Q: The target is a bacterial SAM-dependent methyltransferase: MLDPGCGDGTLTSEIGGREAEVLGVDSSAELLEAARARGVPTQRMDGQALTFEAEFDAVFTNAALHWMRDHDAVVRGVSRALRPGGRFVGEFGGHGNVAAIVTALVAALGHQGLDGAARIPWVFPTPQEWRRRLEEQGFEVRLAVLIPRPTPLPTGMEGWLATFANPFVSGLAPPEREAVLAEAVRLLMLTLRAQDGSWTADYVRLRFAALLA

The starting design is a 92-residue minibinder: MSPRDRARADALRPVFLRKLRESPTAREAVVDAMLILDMFSFRRNLSPEMRAFADAAFDALNELLDRNPNPSPEEAQRVYDRVLADYRRRNR

Modelled complex:
């Protein structure tokens, strides 16, 4: 779900979203429920398998696309779901997103003899790559930019890793898993921990707006 | 200018000003505003004049970021307000 200030469809309700048919693409039931409570029509679905035909004036997405490995399928499905003149707007992790964290995890796995790059679960395109995919499906790209979003981590890097690092350490026995994660934290103290002990995630968002001709 | 178009134009400005106050940088507020303007411009019942305003505001903010990727909040507000004032003048 696009979050231009609140992340749950406040934009649409503030500007009269009842005058347009809008599809939100997000796999999170909690985010979709919040958007519905604000009156934004949404459906929980796999963005890689959309089956709509010219039914929407806009498709919005927030923080979901980097989890989807087949961006060609996503863009094709969105193009088919939109009426002529429809919009595809959103944000997701772009090139450089969590680069320090990914690098530390890959390095820690490498010290265990494992190919950490093969374990990366996300796709983080550049604006140029994303623009090209959109253009191939008939979109005019109005905006495609990277926005660095360093974000404080109240529960620290260990909390972040507990939430998101499982794809990197899946299949490891507990001692090896603990060793990989501990080394990643140690490496990340060099880049993402301030002198006062506070941690920051090095997020980078790709924000885009495209018009289907 | 219709009362609905006037109300829409009047409602958009406070949203932008709030983003300028609340965003970590004015650049982020400007990008968010550009997304809002793009989303606003696709509404089926938008007058041609209001659509032209939304497009002009989007383009002016985009041009601002091209020449100054890290604008001040005051500069961003002035760019937006110039387009808005021109729209109000042309559509009294």
């Amino acid at each position: 779900m696009l979050d231009p200030g609140c992340g749950d469809g406040t934009l649409t309700s503030e500007i009269g979203g009842r005058e347009a048919e809008v599809l939100g693409v997000d796999s999170s039931a909690e985010l979709l429920e919040a958007a519905r409570a604000r009156g934004v029509p949404t459906q929980r679905m796999d963005g890689q398998a959309l089956t709509f035909e010219a039914e929407f004036d806009a498709v919005f997405t927030n923080a979901a696309l980097h989890w989807m490995r087949d961006h060609d399928a996503v863009v094709r499905g969105v193009s088919r779901a939109l009426r002529p003149g429809g919009r595809f707007v959103g944000e997701f992790g772009g090139h450089g997103n969590v680069a320090a964290i990914v690098t530390a995890l890959v390095a820690a796995l490498g010290h265990q003899g494992l190919d950490g790059a093969a374990r990366i679960p996300w796709v983080f395109p550049t604006p140029q790559e994303w623009r090209r995919r959109l253009e191939e499906q008939g979109f005019e790209v109005r905006l495609a930019v990277l926005i660095p979003r360093p974000t404080p981590l109240p529960t620290g890097m260990e909390g972040w890793l507990a939430t998101f690092a499982n794809p990197f350490v899946s299949g490891l026995a507990p001692p090896e898993r603990e060793a990989v994660l501990a080394e990643a934290v140690r490496l990340l103290m060099l880049t993402l921990r301030a002198q006062d002990g506070s941690w920051t995630a090095d997020y980078v968002r790709l924000r885009f707006a495209a018009l289907l001709a | 200018m219709s009362p609905r178009d006037r109300a829409r134009a009047d409602a958009l400005r406070p949203v932008f000003l709030r983003k300028l106050r609340e965003s970590p940088t004015a650049r982020e507020a400007v990008v968010d505003a550009m997304l809002i303007l793009d989303m606003f411009s696709f509404r089926r019942n938008l007058s041609p004049e209001m659509r032209a305003f939304a497009d002009a505001a989007f383009d002016a903010l985009n041009e601002l970021l091209d020449r100054n990727p890290n604008p001040s909040p005051e500069e961003a507000q002035r760019v937006y307000d110039r387009v808005l004032a021109d729209y109000r003048r042309r559509n009294r």

How does it sit?

A: Its second helix lies across the target's strands, meeting hydrophobic Phe60, Val89, Leu143 and Val145 and forming salt bridges with target Arg87, Arg142 and Arg207. All structures and outcomes here are computed, with no binding measured. Each trial mutates the incumbent, the best binder so far.

Q: Binder Met39, in helix 2, packs against target Phe60 and Val89. Verdict on p.Met39Leu?

A: Predicted neutral. Leucine keeps both contacts and adds target Ile15, so either hydrophobic side chain seems to fit.

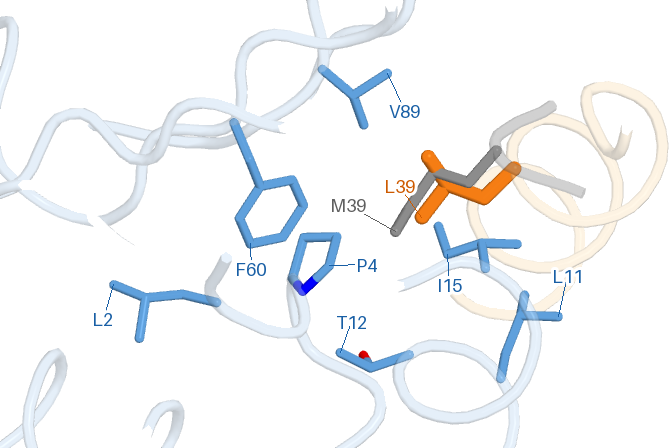
The p.Met39Leu site near Ile15, Phe60 and Val89, with the old side chain gray, the new orange and target residues blue. These views use one predicted model apiece and draw its polar contacts as dashes; the text counts only contacts that most of the models share.

Q: Binder Leu35 touches target Val89 and Leu143, while loop residue Arg44 pairs with target Asp57 near like-charged Arg83. Should p.Leu35Ile/p.Arg44Tyr be avoided?

A: Not necessarily; the prediction is neutral. Isoleucine trades target Val89 for Arg207. Tyrosine gives up the salt bridge but hydrogen-bonds to the target backbone at Ile15 and Gly17. Gains and losses may cancel.

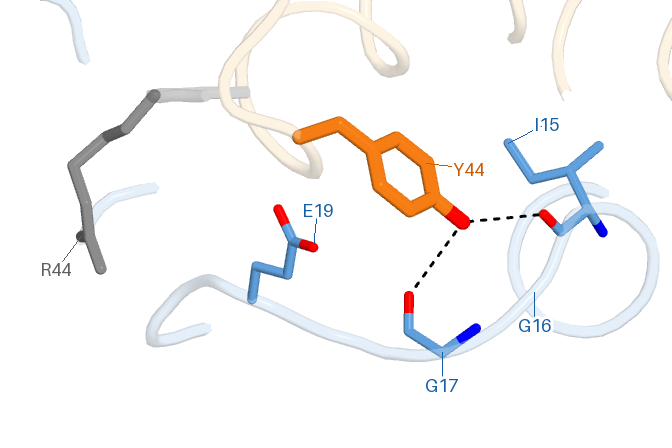
The p.Arg44Tyr site near target Ile15, Gly17 and Glu19, with the old binder overlaid on the new pose.

Q: Binder Leu12, in helix 1, has no lasting target contact. Would p.Leu12Ile be worth keeping?

A: Not especially; predicted binding barely changes. Isoleucine also stays off the interface.

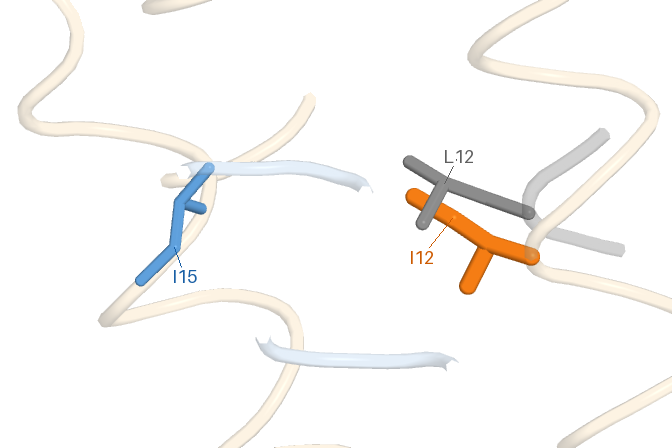
The p.Leu12Ile site near target Ile15.

Q: Binder Met34, in helix 2, grazes target Leu143. How does p.Met34Val affect the favourability of binding?

A: It is predicted to go down, and the binder's placement becomes uncertain. Shorter, β-branched valine may lose reach or strain the helix.

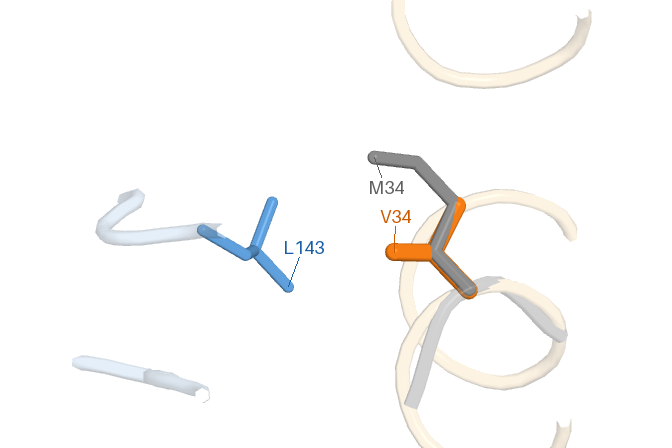
The p.Met34Val site near target Leu143.

Q: Binder Lys19, in helix 1, makes no regular target contact. Is p.Lys19Leu predicted to improve on the incumbent?

A: No, it is a step backward, with no reliable docking. The contacts do not explain why.

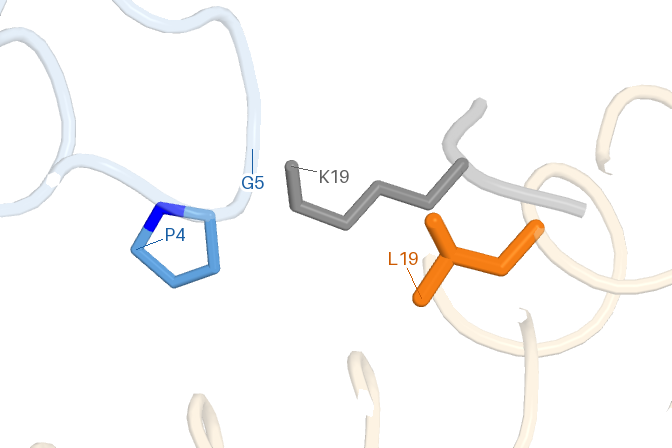
The p.Lys19Leu site near target Pro4 and Gly5.

Q: Binder Val31 rests on target Val145, Ile147 and Arg207, and binder Ser41 hydrogen-bonds to target Arg87. Verdict on p.Val31Asn/p.Ser41Tyr?

A: Predicted detrimental, leaving no dependable pose. Polar asparagine may suit that hydrophobic patch poorly, or tyrosine may crowd Arg87; the pair cannot separate these effects.

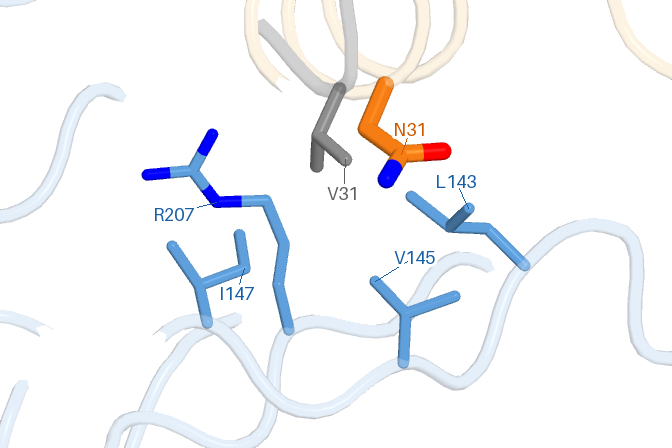
The p.Val31Asn site near target Val145, Ile147 and Arg207.

Q: Back at binder Leu12, off the interface, should p.Leu12Val be avoided?

A: Not necessarily; it is modelled as neutral. Valine finds no steady partner either, suggesting that modest size changes matter little here.

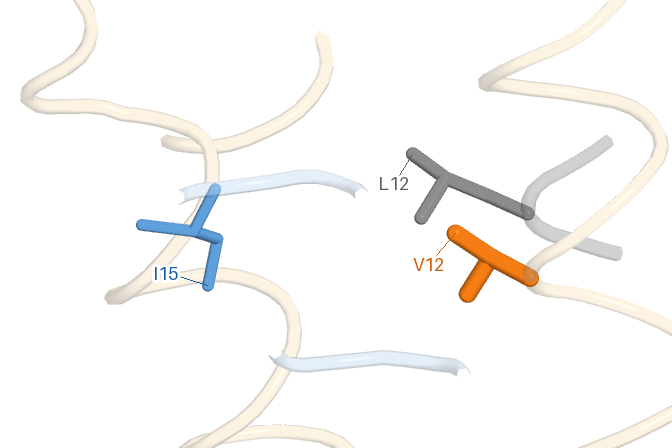
The p.Leu12Val site near target Ile15.

Q: Binder Asp32 forms a salt bridge with target Arg207, and loop residue Arg43 leans on target Ile15. Would p.Asp32Ile/p.Arg43His be worth keeping?

A: No, predicted binding declines and the pose is unresolved. Isoleucine cannot offer Arg207 a polar partner and histidine has less reach than arginine, so either could be responsible.

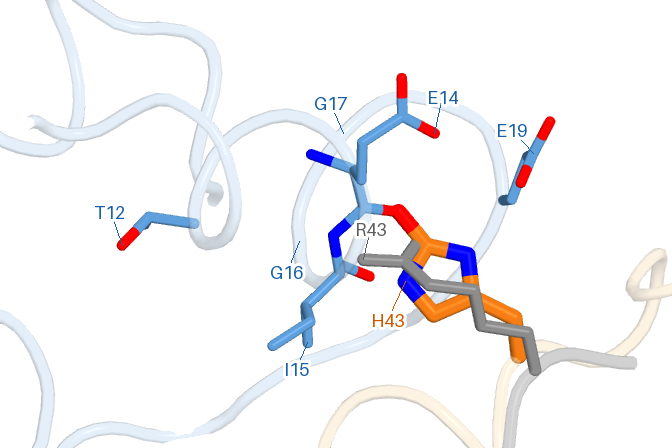
The p.Arg43His site near target Glu14, Ile15 and Glu19.

Q: Binder Phe42, ending helix 2, packs against target Ala20, Ala58, Phe60 and Arg87. How does p.Phe42Ala affect the favourability of binding?

A: It rises sharply in the prediction, making this the incumbent. Alanine only brushes target Ala20, Asp57, Ala58 and Arg87, and the binder loses its Ser41 hydrogen bond and Leu35's contact with target Leu143. Lost contacts cannot explain a gain; perhaps the ring was too bulky for the helix to seat well.

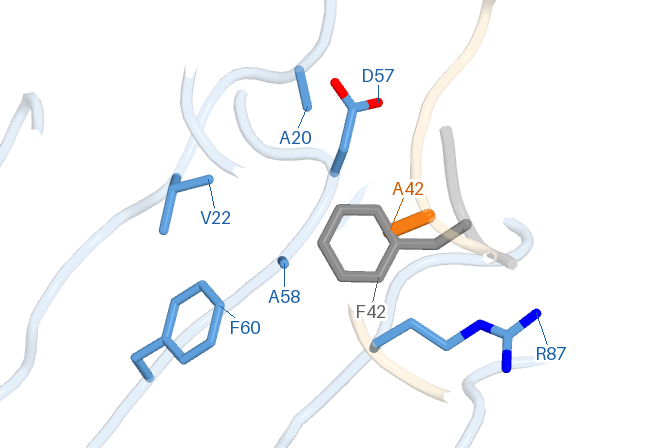
The p.Phe42Ala site near target Ala20, Ala58, Phe60 and Arg87.

Q: Binder Asp38 bridges target Arg87 and Arg142 and touches Ala209, while binder Ala42 makes only light contact. Is p.Asp38Gln/p.Ala42His predicted to improve on the incumbent?

A: No, it is a large step backward, without a credible pose. Histidine restores bulk at 42, which may crowd the site, but glutamine also removes a charge, so blame is unresolved.

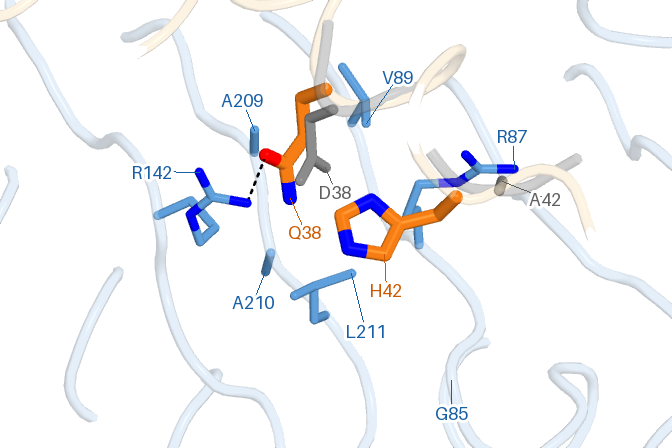
The p.Asp38Gln/p.Ala42His sites near target Arg87, Arg142 and Ala209.

Q: Binder Asp32 still pairs with target Arg207. Verdict on p.Asp32Gly?

A: Predicted detrimental. Glycine scarcely reaches Arg207, and binder Met34 slips off target Leu143, despite new salt bridges elsewhere. Losing the polar partner, or loosening the helix, is the likely cost.

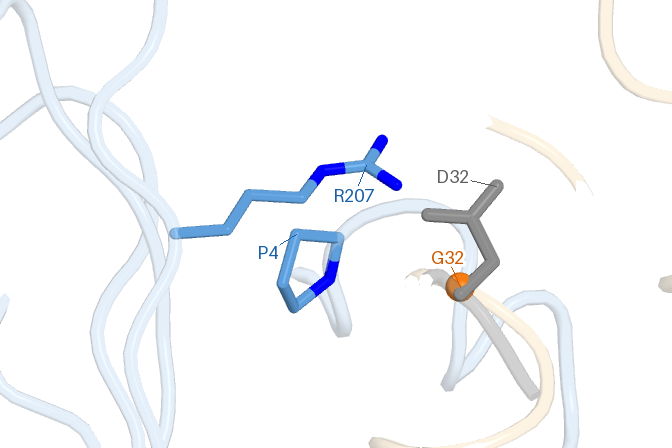
The p.Asp32Gly site near target Pro4 and Arg207.

Q: Binder Leu35 now touches target Val89 and Arg207. Should p.Leu35Met be avoided?

A: No, it boosts predicted binding and is carried forward. Methionine keeps both contacts and adds target Gly90. Its flexible, unbranched chain probably settles closer to the strand.

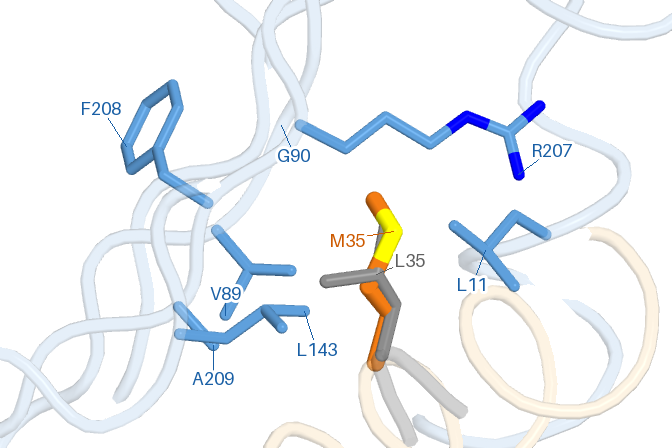
The p.Leu35Met site near target Val89, Gly90 and Arg207.

Q: Binder Asp32 pairs with target Arg207, and binder Asp38 with target Arg87 and Arg142. Would p.Asp32Ser/p.Asp38Val be worth keeping?

A: Yes, predicted binding improves, and both join the incumbent. Serine hydrogen-bonds to Arg207, while valine packs against target Arg87, Val89 and Ala209. Binder Ser41 regains Arg87, and binder Asp59 replaces Asp55 opposite Arg142. The arginines thus keep polar partners as hydrophobic packing grows, which may explain the gain, though neither mutation earns credit alone.

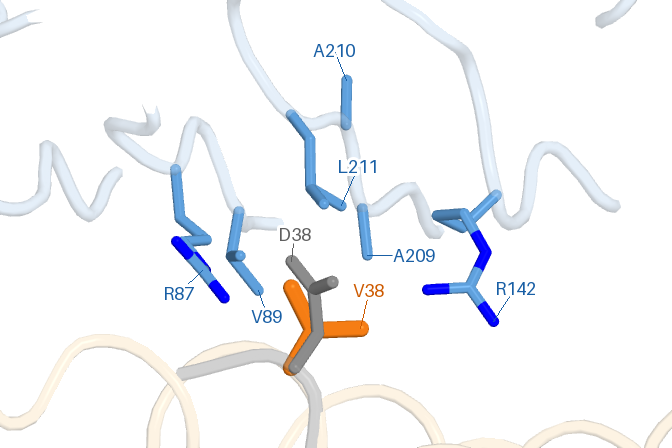
The p.Asp38Val site near target Arg87, Val89 and Ala209.

Q: Binder Val31 sits against target Val145 and Arg207. How does p.Val31Glu affect the favourability of binding?

A: It falls steeply in the prediction. Glutamate touches target Leu143 instead, and binder Glu28, Met34 and Val38 each lose a packing contact, although Glu28 gains a salt bridge to Arg207. A charge on this hydrophobic patch probably displaces the helix.

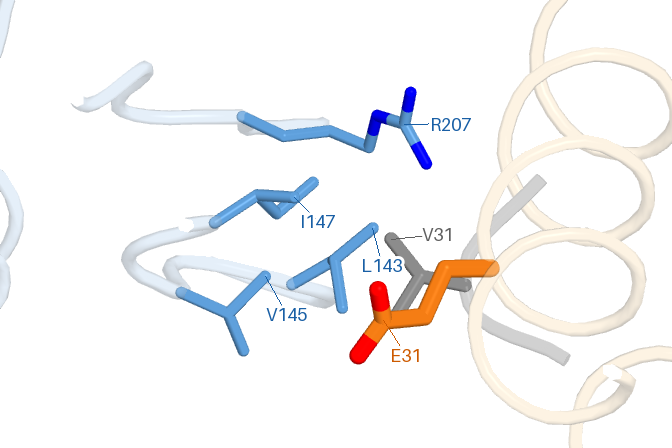
The p.Val31Glu site near target Leu143, Val145 and Arg207.

Q: Binder Pro14, in helix 1, has no persistent target contact. Is p.Pro14Ser predicted to improve on the incumbent?

A: No, they are roughly equal. Serine likewise stays clear of the target.

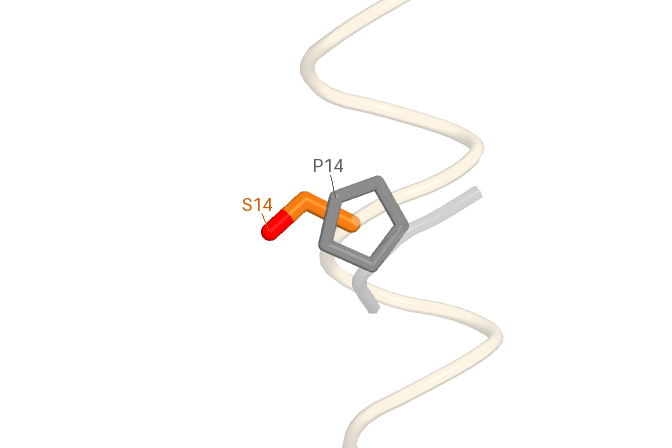
The p.Pro14Ser site, with no target residue close enough to draw.

Q: Binder Phe58, in helix 3, lies against target Arg142. Verdict on p.Phe58Ile?

A: Predicted strongly detrimental. Isoleucine still touches Arg142, so the contacts alone do not explain it. A flat aromatic ring may suit arginine better, or may support the binder's own fold.

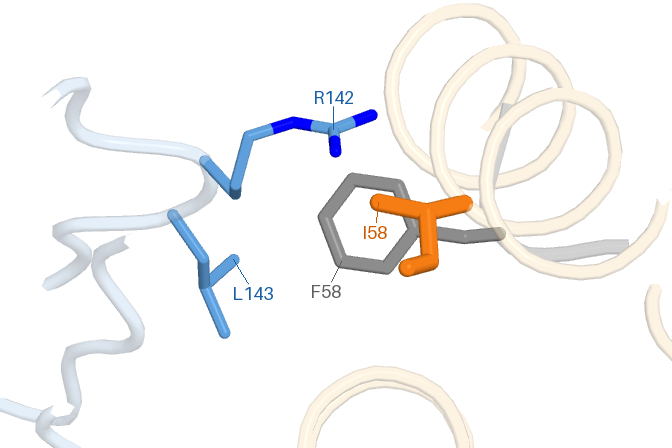
The p.Phe58Ile site near target Arg142 and Leu143.

Q: Which design comes out best overall?

A: The one carrying p.Asp32Ser/p.Leu35Met/p.Asp38Val/p.Phe42Ala, which has a confidently modelled interface and is predicted to bind far better than the start: MSPRDRARADALRPVFLRKLRESPTAREAVVSAMMILVMFSARRNLSPEMRAFADAAFDALNELLDRNPNPSPEEAQRVYDRVLADYRRRNR

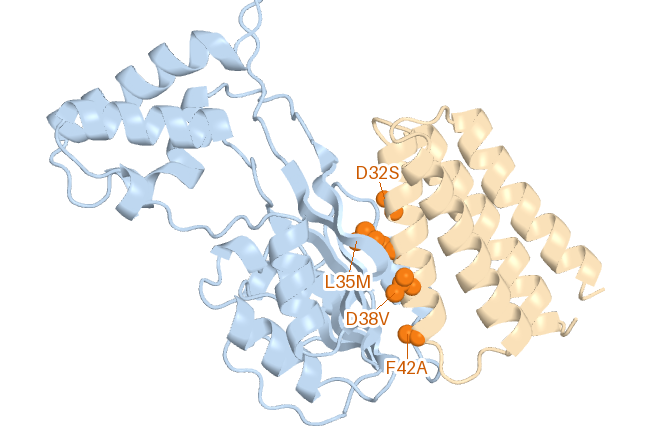
The whole final complex, with the target pale blue, the binder pale orange and changed side chains as orange spheres.

Q: What does this target want from a binder?

A: The predictions favour a helix laying hydrophobic side chains across the target's strands: binder Val31 on Val145, Met34 on Leu143, Met35 on Val89 and Gly90, and methionine or leucine at 39 near Val89. They favour small alanine at binder position 42 and aromatic Phe58 against target Arg142.

The target's arginines appear to want polar partners, though not always charged ones: binder Ser32 for Arg207, Ser41 for Arg87 and Asp59 for Arg142. Serine at 32 and valine at 38 are supported only together.

On the binder, the predictions argue against a charge at 31, glycine at 32, valine at 34, a bulky ring at 42, isoleucine at 58 and, for unclear reasons, leucine at 19. Positions 12 and 14 tolerate the substitutions tried.